# Tuning an antibody Fv against a DUF1076 protein

The target was a DUF1076 domain-containing protein from Escherichia.

Target sequence: DNNYFQSVMAEHRENKTGNKILMEKINSCVFGTDSNHFSCPESFLTCPITLDTPANGVFMRNSQGAEICSLYDKDALVQLVETGGAHPLSREPITESMIMRKDECHFDTKREAFCCK

Starting Fv: VH: QVQLVQSGAEVKKPGASVKVSCKGSGYTFFTSIMHWVRQAPGQRLEWIGEIDVLERVARYNQKFKGRVTLTVDISASTAYMELSSLRSEDTAVYYCARSRPNYLFIAIWGQGTLVTVSS VL: DVVMTQSPLSLPVTPGEPASISCRSSQSLPNIGGNIPLNWYLQKPGQSPQLLIYGASRRYSGVPDRFSGSGSGTDFTLKISRVEAEDVGVYYCMQELQLPYTFGQGTKVEIK

A model of the two together, with the target as the first chain:
Amino acid sequence: DNNYFQSVMAEHRENKTGNKILMEKINSCVFGTDSNHFSCPESFLTCPITLDTPANGVFMRNSQGAEICSLYDKDALVQLVETGGAHPLSREPITESMIMRKDECHFDTKREAFCCK
Amino acid sequence: QVQLVQSGAEVKKPGASVKVSCKGSGYTFFTSIMHWVRQAPGQRLEWIGEIDVLERVARYNQKFKGRVTLTVDISASTAYMELSSLRSEDTAVYYCARSRPNYLFIAIWGQGTLVTVSS
Amino acid sequence: DVVMTQSPLSLPVTPGEPASISCRSSQSLPNIGGNIPLNWYLQKPGQSPQLLIYGASRRYSGVPDRFSGSGSGTDFTLKISRVEAEDVGVYYCMQELQLPYTFGQGTKVEIK
């Protein structure tokens, strides 16, 4: 059915465009990690995907619009996005607005979490 | 030491509601995800839902949609699960359980609250 | 929902001998970044569940090294290299791939 095929192809093109924008945001926000930068126990530098401390990290909000964020391994996050996986913590679609620059986030010792504005 | 302490056992009639409390101590309460899980006699564990304490965003097992409400009182370090329109098959031990926002797994569990629904 | 199926459902053991518990998921649990969303819990008699293994193979803090997890795709295994009397209870696998999170039926481990 040509209508069905055209609909599937249009959806495929939209997904590729959205992933490209998301990948560009991830790449622009990646940084080399070092526990000394954040003044927090190393356990808070654990990536929710790999369950290890990343060498190259990216902050992502824990859910859409959340003040709390977590540190992710860049390569694992890219793999997750490329395979169409859902947000590891919230199970929502991963969106560009969830990806945060290093300077937008800080470790809040009172909250015992990374926070972003 | 990290602890989750739940309210005591409840006996309810069909059609009533129950509200179980779960008080956290030994950690920063508002930076956690609180899960609720139940276990009917002789049966497997069943996930009810979760609430992000700080963001106050709840997600539910659709099996319970419309009957369960998860809430938190941050100043009291207490999470609540309210289940309405109780039936005899809701008789179970209800657990609260905690995960951290940056971990995928549930690690810390409360002691459980027996809710008995009988006429 | 992802259905989790355990075998055996009852596992009598002699202390000092190994034990093995299987868990099968109705959908593949992907390995993303070295992590598989599959956990193992032990519920000792009269107690709440306690986490043993996360990520299919990683021991939670304080869990003895006689417990190990393995597997991929849809087939997972929990092994106890030498069962001790304190290991009796019901073991559950749990998937965290998608909501609702779901548990297996449980495997009751008891001393012969």

The structures and binding effects described here were all predicted by computer, and none was tested in the lab.

## Round 1

H:T28R, H:R59W and H:L104I changed CDR-H1, CDR-H2 and CDR-H3, respectively. (H: and L: mark the binder's heavy and light chains, target residues have no prefix, and numbering runs sequentially along each chain.) The starting Fv had no reliable placement on the target, so the old contacts were unknown.

With these mutations, the binder was predicted to grip the target worse. Its placement stayed uncertain, and the start remained the running best.

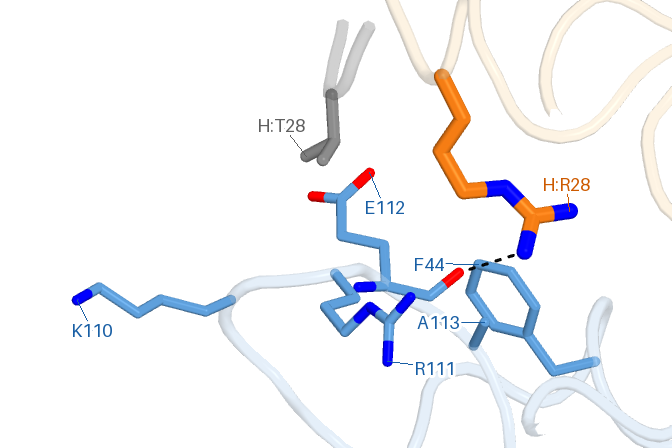
H:T28R near R111 and E112, with the old side chain in gray, the new one in orange and target residues in blue. Here and below, any dashes link polar atoms that lie close in one sampled model; a bond that most other predictions lack is treated as absent in the text.

## Round 2

H:T31A removed a hydroxyl from CDR-H1, L:G33N added an amide to CDR-L1, and L:R58K kept a positive charge in CDR-L2. None of the old residues had known partners.

The variant's predicted affinity, set against the running best, came out behind. No trustworthy contacts were available to explain why.

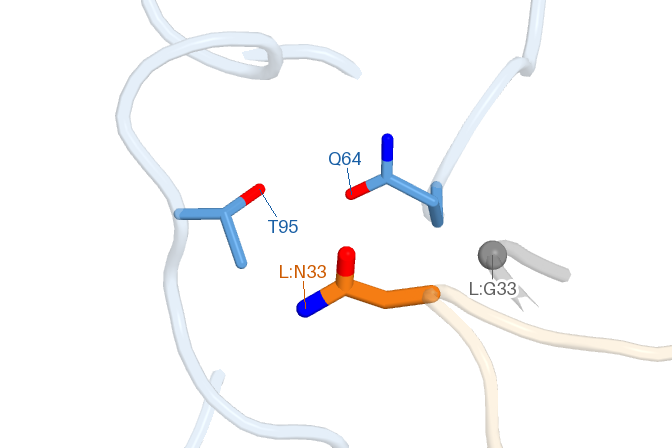
L:G33N with Q64 and T95, the old binder overlaid on the new pose.

## Round 3

L:I32N traded a hydrophobic CDR-L1 side chain for a polar one of similar size.

Predicted binding with L:I32N worsened. Asparagine is costlier to bury than isoleucine, which may have mattered, but the pose was too uncertain to tell.

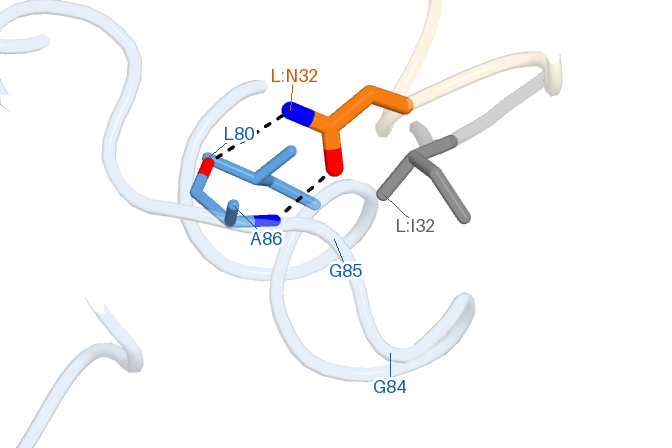
L:I32N with L80, G84 and G85, the old binder overlaid on the new pose.

## Round 4

H:L54D and H:N102D put negative charges into CDR-H2 and CDR-H3, while L:G33F added an aromatic ring to CDR-L1.

When it came to this trio, modeled binding got worse. The complex remained unresolved, and no single mutation could be blamed.

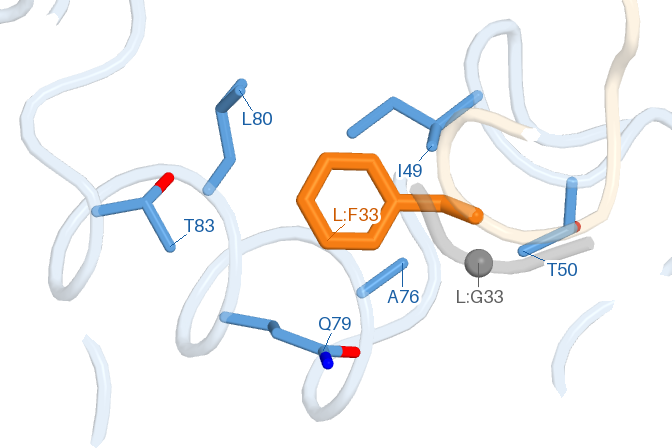
L:G33F near I49, T50 and Q79.

## Round 5

H:F30Y added a hydroxyl to a CDR-H1 ring, and L:R58A cut a charged CDR-L2 side chain down to a methyl.

The prediction placed this pair below the running best. Neither version docked clearly enough to suggest a cause.

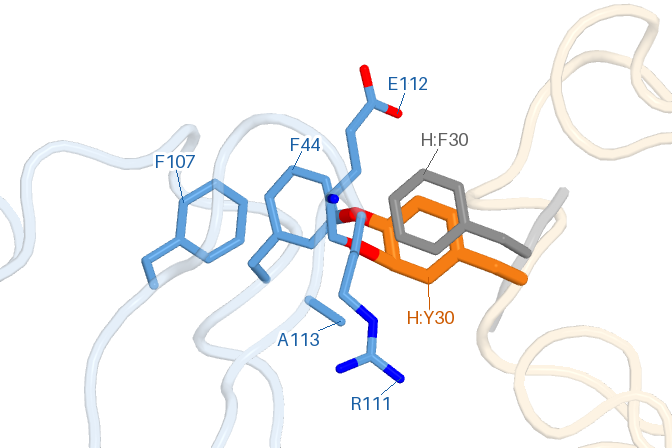
H:F30Y with F44, R111 and E112, the old binder overlaid on the new pose.

## Round 6

L:G33P replaced a flexible CDR-L1 glycine with rigid proline.

The binder bearing L:G33P was expected to stick worse than the running best. Proline restricts the backbone and removes its NH donor. Either could have hurt, though no dependable pose showed it.

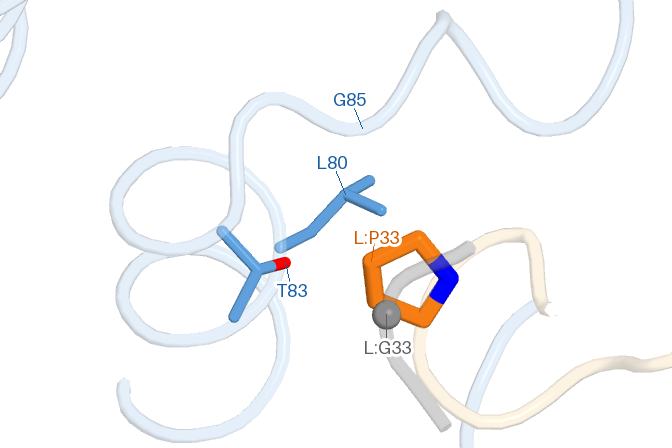
L:G33P with L80, T83 and G85, the old binder overlaid on the new pose.

## Round 7

L:G33R gave the same position a long, positively charged side chain.

With L:G33R, the predicted grip was weaker and the contacts stayed unclear. Since proline and arginine each lost alone, and asparagine and phenylalanine lost in combinations, the loop may have needed glycine's small size or flexibility.

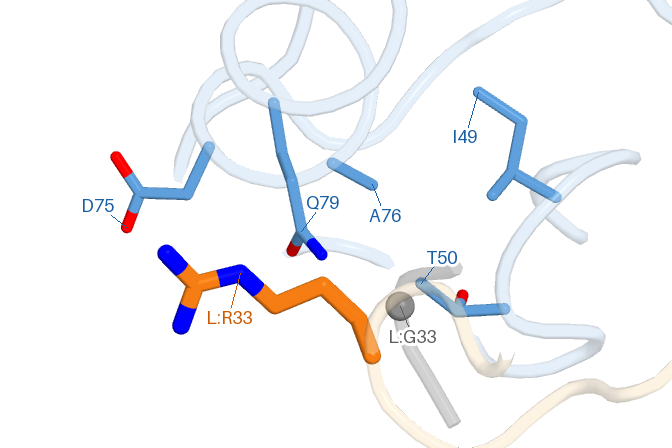
L:G33R near I49, D75 and Q79.

## Round 8

L:L99P exchanged a CDR-L3 leucine for proline.

This variant's computed affinity came out behind the running best. Proline may have distorted the loop or offered less hydrophobic surface, but the uncertain pose left both possibilities open.

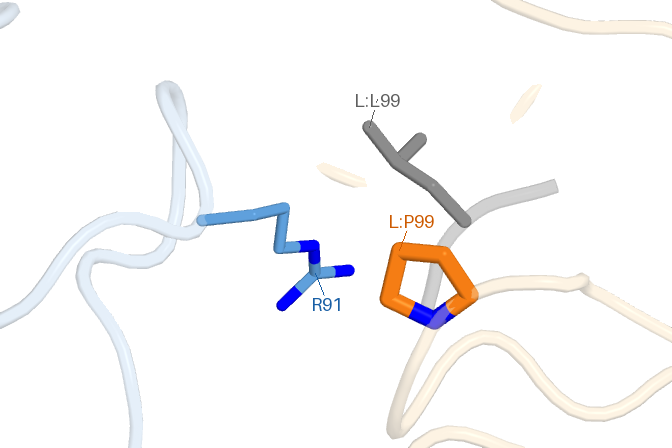
L:L99P near R91.

## Round 9

In CDR-H2, H:L54T introduced a smaller, polar residue and H:E55K reversed a charge. In CDR-L3, L:E96Q neutralized an acid.

Modeled binding with these mutations worsened, with no settled interface to account for the loss.

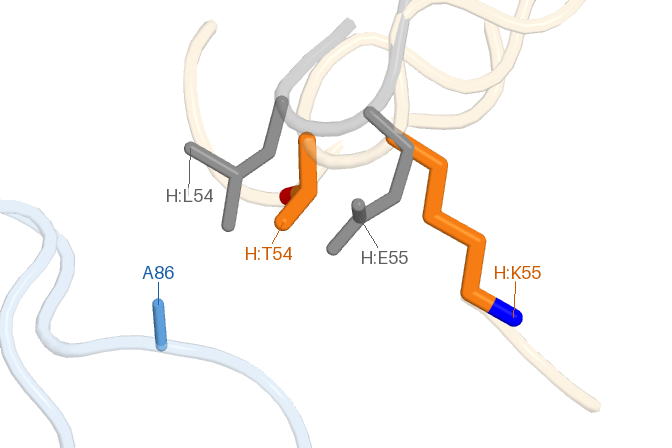
H:E55K and H:L54T with A86, the old binder overlaid on the new pose.

## Round 10

H:E55R made the same CDR-H2 charge reversal with arginine, and H:P101S lifted a backbone constraint in CDR-H3.

For this pair, predicted binding got worse, and the placement was too doubtful to interpret. The starting Fv was still the running best.

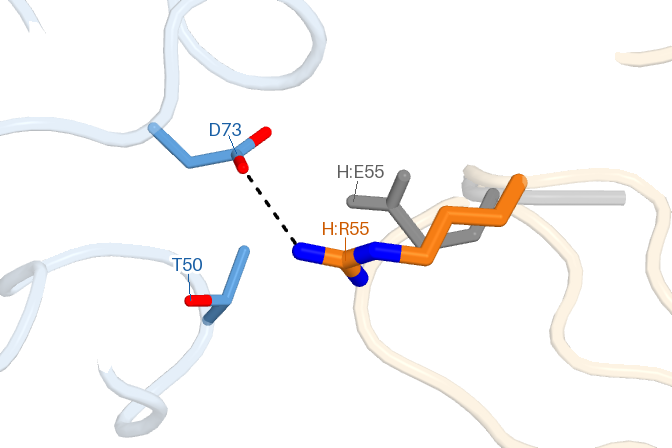
H:E55R with T50 and D73, the old binder overlaid on the new pose.

## Round 11

H:T28S removed a methyl group from CDR-H1 while keeping the hydroxyl. The threonine had no established contacts.

The prediction placed H:T28S far above the running best, and it was carried forward. The Fv now had a well-defined pose, with H:S28 hydrogen-bonded to E112. Losing the methyl may have let the hydroxyl approach the carboxylate more easily, although that bond alone hardly explained so large a change.

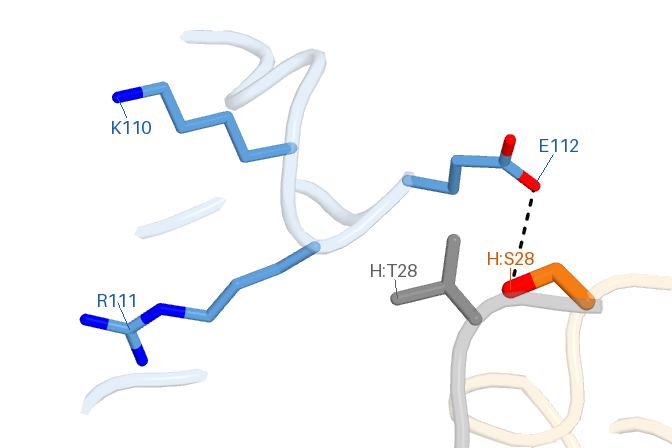
H:T28S near K110, R111 and E112.

## Round 12

H:L54A shortened a CDR-H2 leucine that had rested against I68 and R111.

The binder bearing H:L54A was predicted to stick better than the running best, and the mutation was kept. Alanine only grazed I68. Meanwhile, H:E55 gained contact with A66, and H:T31 lost its packing against E112. The smaller residue may have let the loop settle differently, but the contacts gave no clear reason for the gain.

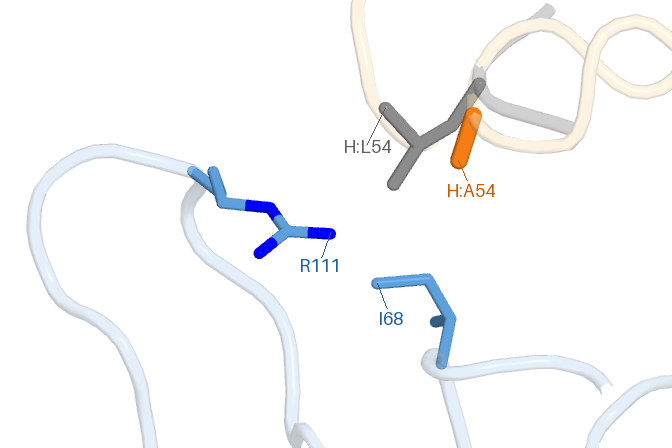
H:L54A near I68 and R111.

## Round 13

H:E50D shortened a CDR-H2 acid that had brushed L89. L:L99V and L:Y101L shrank two CDR-L3 residues that had packed against R91, with the tyrosine also hydrogen-bonding to it.

With these mutations, the modeled grip was far worse, and they were dropped. H:D50 and L:L101 made no lasting contact, and L:V99 scarcely reached R91. H:R59 lost its hydrogen bond to the L89 backbone and its packing on S90, and sat near the like charge of R91. Disrupted packing around R91, plus repulsion, probably contributed, though the mutations' effects could not be separated.

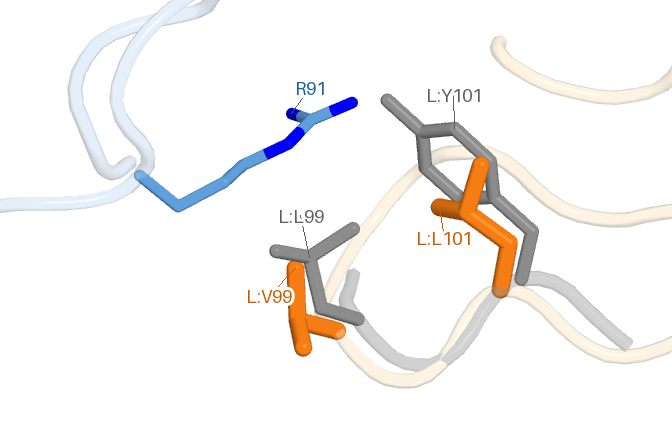
L:L99V and L:Y101L near R91.

## Round 14

H:F30D put an acid where a CDR-H1 ring had leaned on I68 and R111. H:E55F put a ring where a CDR-H2 acid had met A66 and I68. L:L99Q replaced the CDR-L3 leucine against R91 with an amide.

The variant's predicted affinity came out far behind the running best, and it was set aside. The Fv no longer had a dependable pose. Losing hydrophobic packing at two separate patches was one plausible cause, and crowding by the new ring was another.

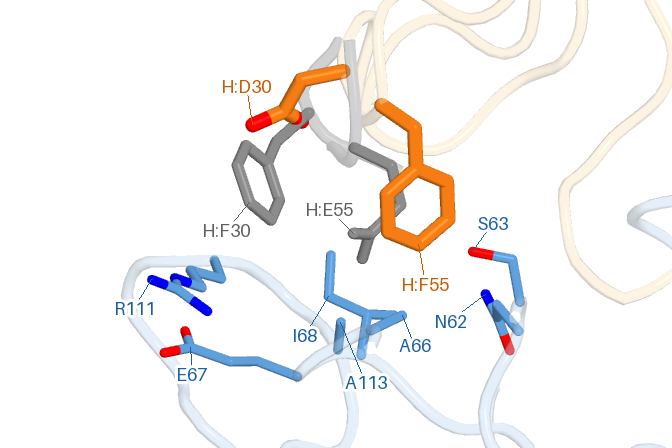
H:E55F and H:F30D near A66, I68 and R111.

## Round 15

L:E96V placed a branched hydrophobic residue in CDR-L3, where the glutamate's backbone had hydrogen-bonded to R91.

Computed binding with L:E96V worsened, so the glutamate stayed. Valine only skimmed R91, and CDR-H3 contacts shifted too. H:R100 met F44, H:P101 moved from L89 to P48, and H:N102 bonded to the P48 backbone, while H:Y103 lost its hydrogen bond and packing with T46. Even a backbone contact can depend on the side chain: glutamate may have supported the loop's shape or attracted R91.

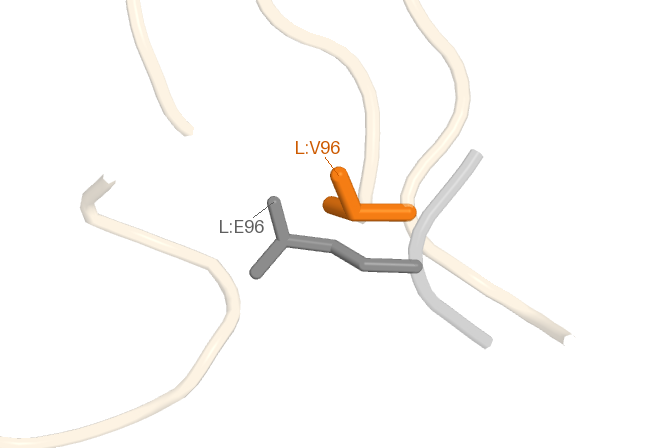
L:E96V, with no target residue close enough to draw.

## Round 16

H:A54L restored leucine in CDR-H2, where alanine had grazed I68. In CDR-H3, H:P101R replaced a proline packed against L89, and H:F105V replaced a ring resting on L51.

When it came to this combination, predicted binding got better, and all three were kept. H:L54 again packed against I68 and R111. H:R101 lightly touched P48, N62 and L89, and H:V105 just reached L51. Elsewhere, H:T31 packed against F44, H:N102 hydrogen-bonded to the F44 backbone, and H:E55 traded A66 packing for a hydrogen bond to N62. H:Y103 lost its bond to T46.

The new contacts may have outweighed those lost. Since alanine had beaten leucine as a single change, leucine's return was not necessarily helpful in itself.

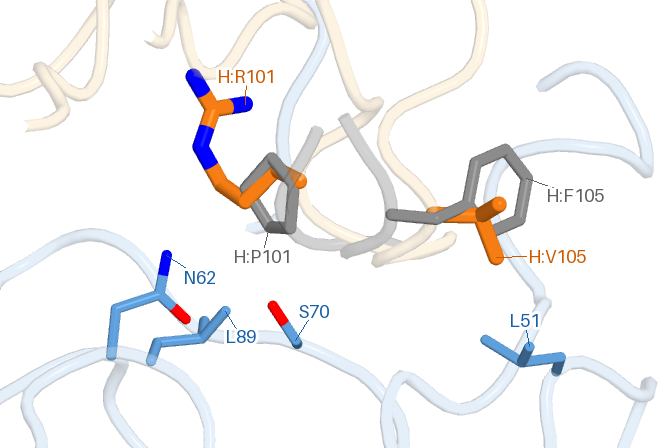
H:P101R and H:F105V near L51, N62 and L89.

## Round 17

H:F30L replaced the CDR-H1 ring lying against R111. H:L104P replaced a CDR-H3 leucine that had contacted P48, P88 and L89.

The prediction placed this pair above the running best, and both were kept. H:L30 still packed against R111, while H:P104 retained only P48. Leucine apparently sufficed beside R111, and proline may have stiffened CDR-H3 in a useful shape, but the contacts alone did not explain the improvement.

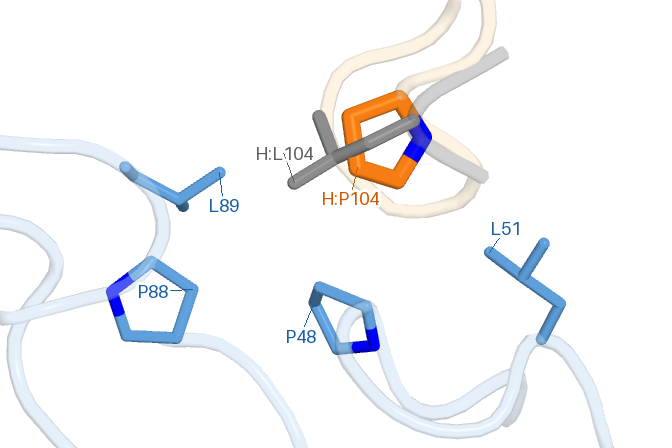
H:L104P near P48, P88 and L89.

## What the predictions favor

The best design overall came from round 17 and was predicted to bind far better than the start, with a confidently modeled interface. It carried H:T28S, H:F30L, H:P101R, H:L104P and H:F105V.

Final Fv: VH: QVQLVQSGAEVKKPGASVKVSCKGSGYSFLTSIMHWVRQAPGQRLEWIGEIDVLERVARYNQKFKGRVTLTVDISASTAYMELSSLRSEDTAVYYCARSRRNYPVIAIWGQGTLVTVSS VL: DVVMTQSPLSLPVTPGEPASISCRSSQSLPNIGGNIPLNWYLQKPGQSPQLLIYGASRRYSGVPDRFSGSGSGTDFTLKISRVEAEDVGVYYCMQELQLPYTFGQGTKVEIK

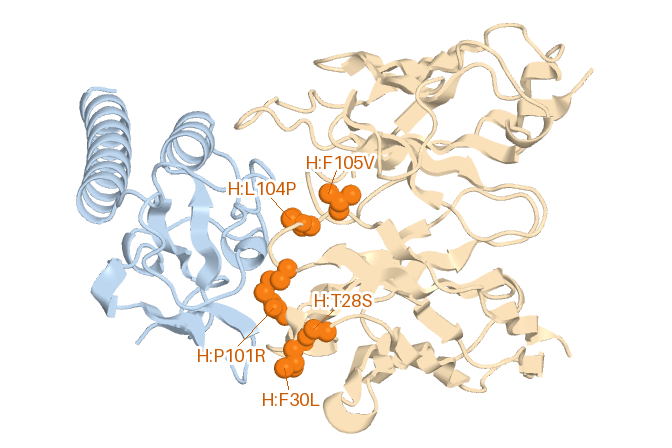
The final complex, with the target in pale blue, the binder in pale orange and side chains that differ from the start as orange spheres.

On the heavy chain, the predictions most clearly favored a small hydroxyl residue, H:S28, facing E112. Hydrophobic H:L30 and H:L54 covered the R111 and I68 patch, though alanine also served at H:54. In CDR-H3, H:R100 and H:N102 hydrogen-bonded to the backbone around S43 and F44, while H:Y103 packed against T46 and L51, and H:P104 against P48. No variant isolated these CDR-H3 contributions.

On the light chain, the models favored surrounding R91 with hydrophobic L:L99, the ring and hydroxyl of L:Y101, and backbone hydrogen bonds from L:E96 and L:L97. They also favored hydrophobic L:I32 against I49, Q79 and L80, and glycine at L:33, whose backbone bonded to Q79.

The predictions argued against replacing that glycine, or putting asparagine at L:32, valine at L:96 or proline at L:99. More tentatively, because these changes came in groups, they discouraged an acid at H:30, a positive or aromatic residue at H:55, and smaller side chains around R91.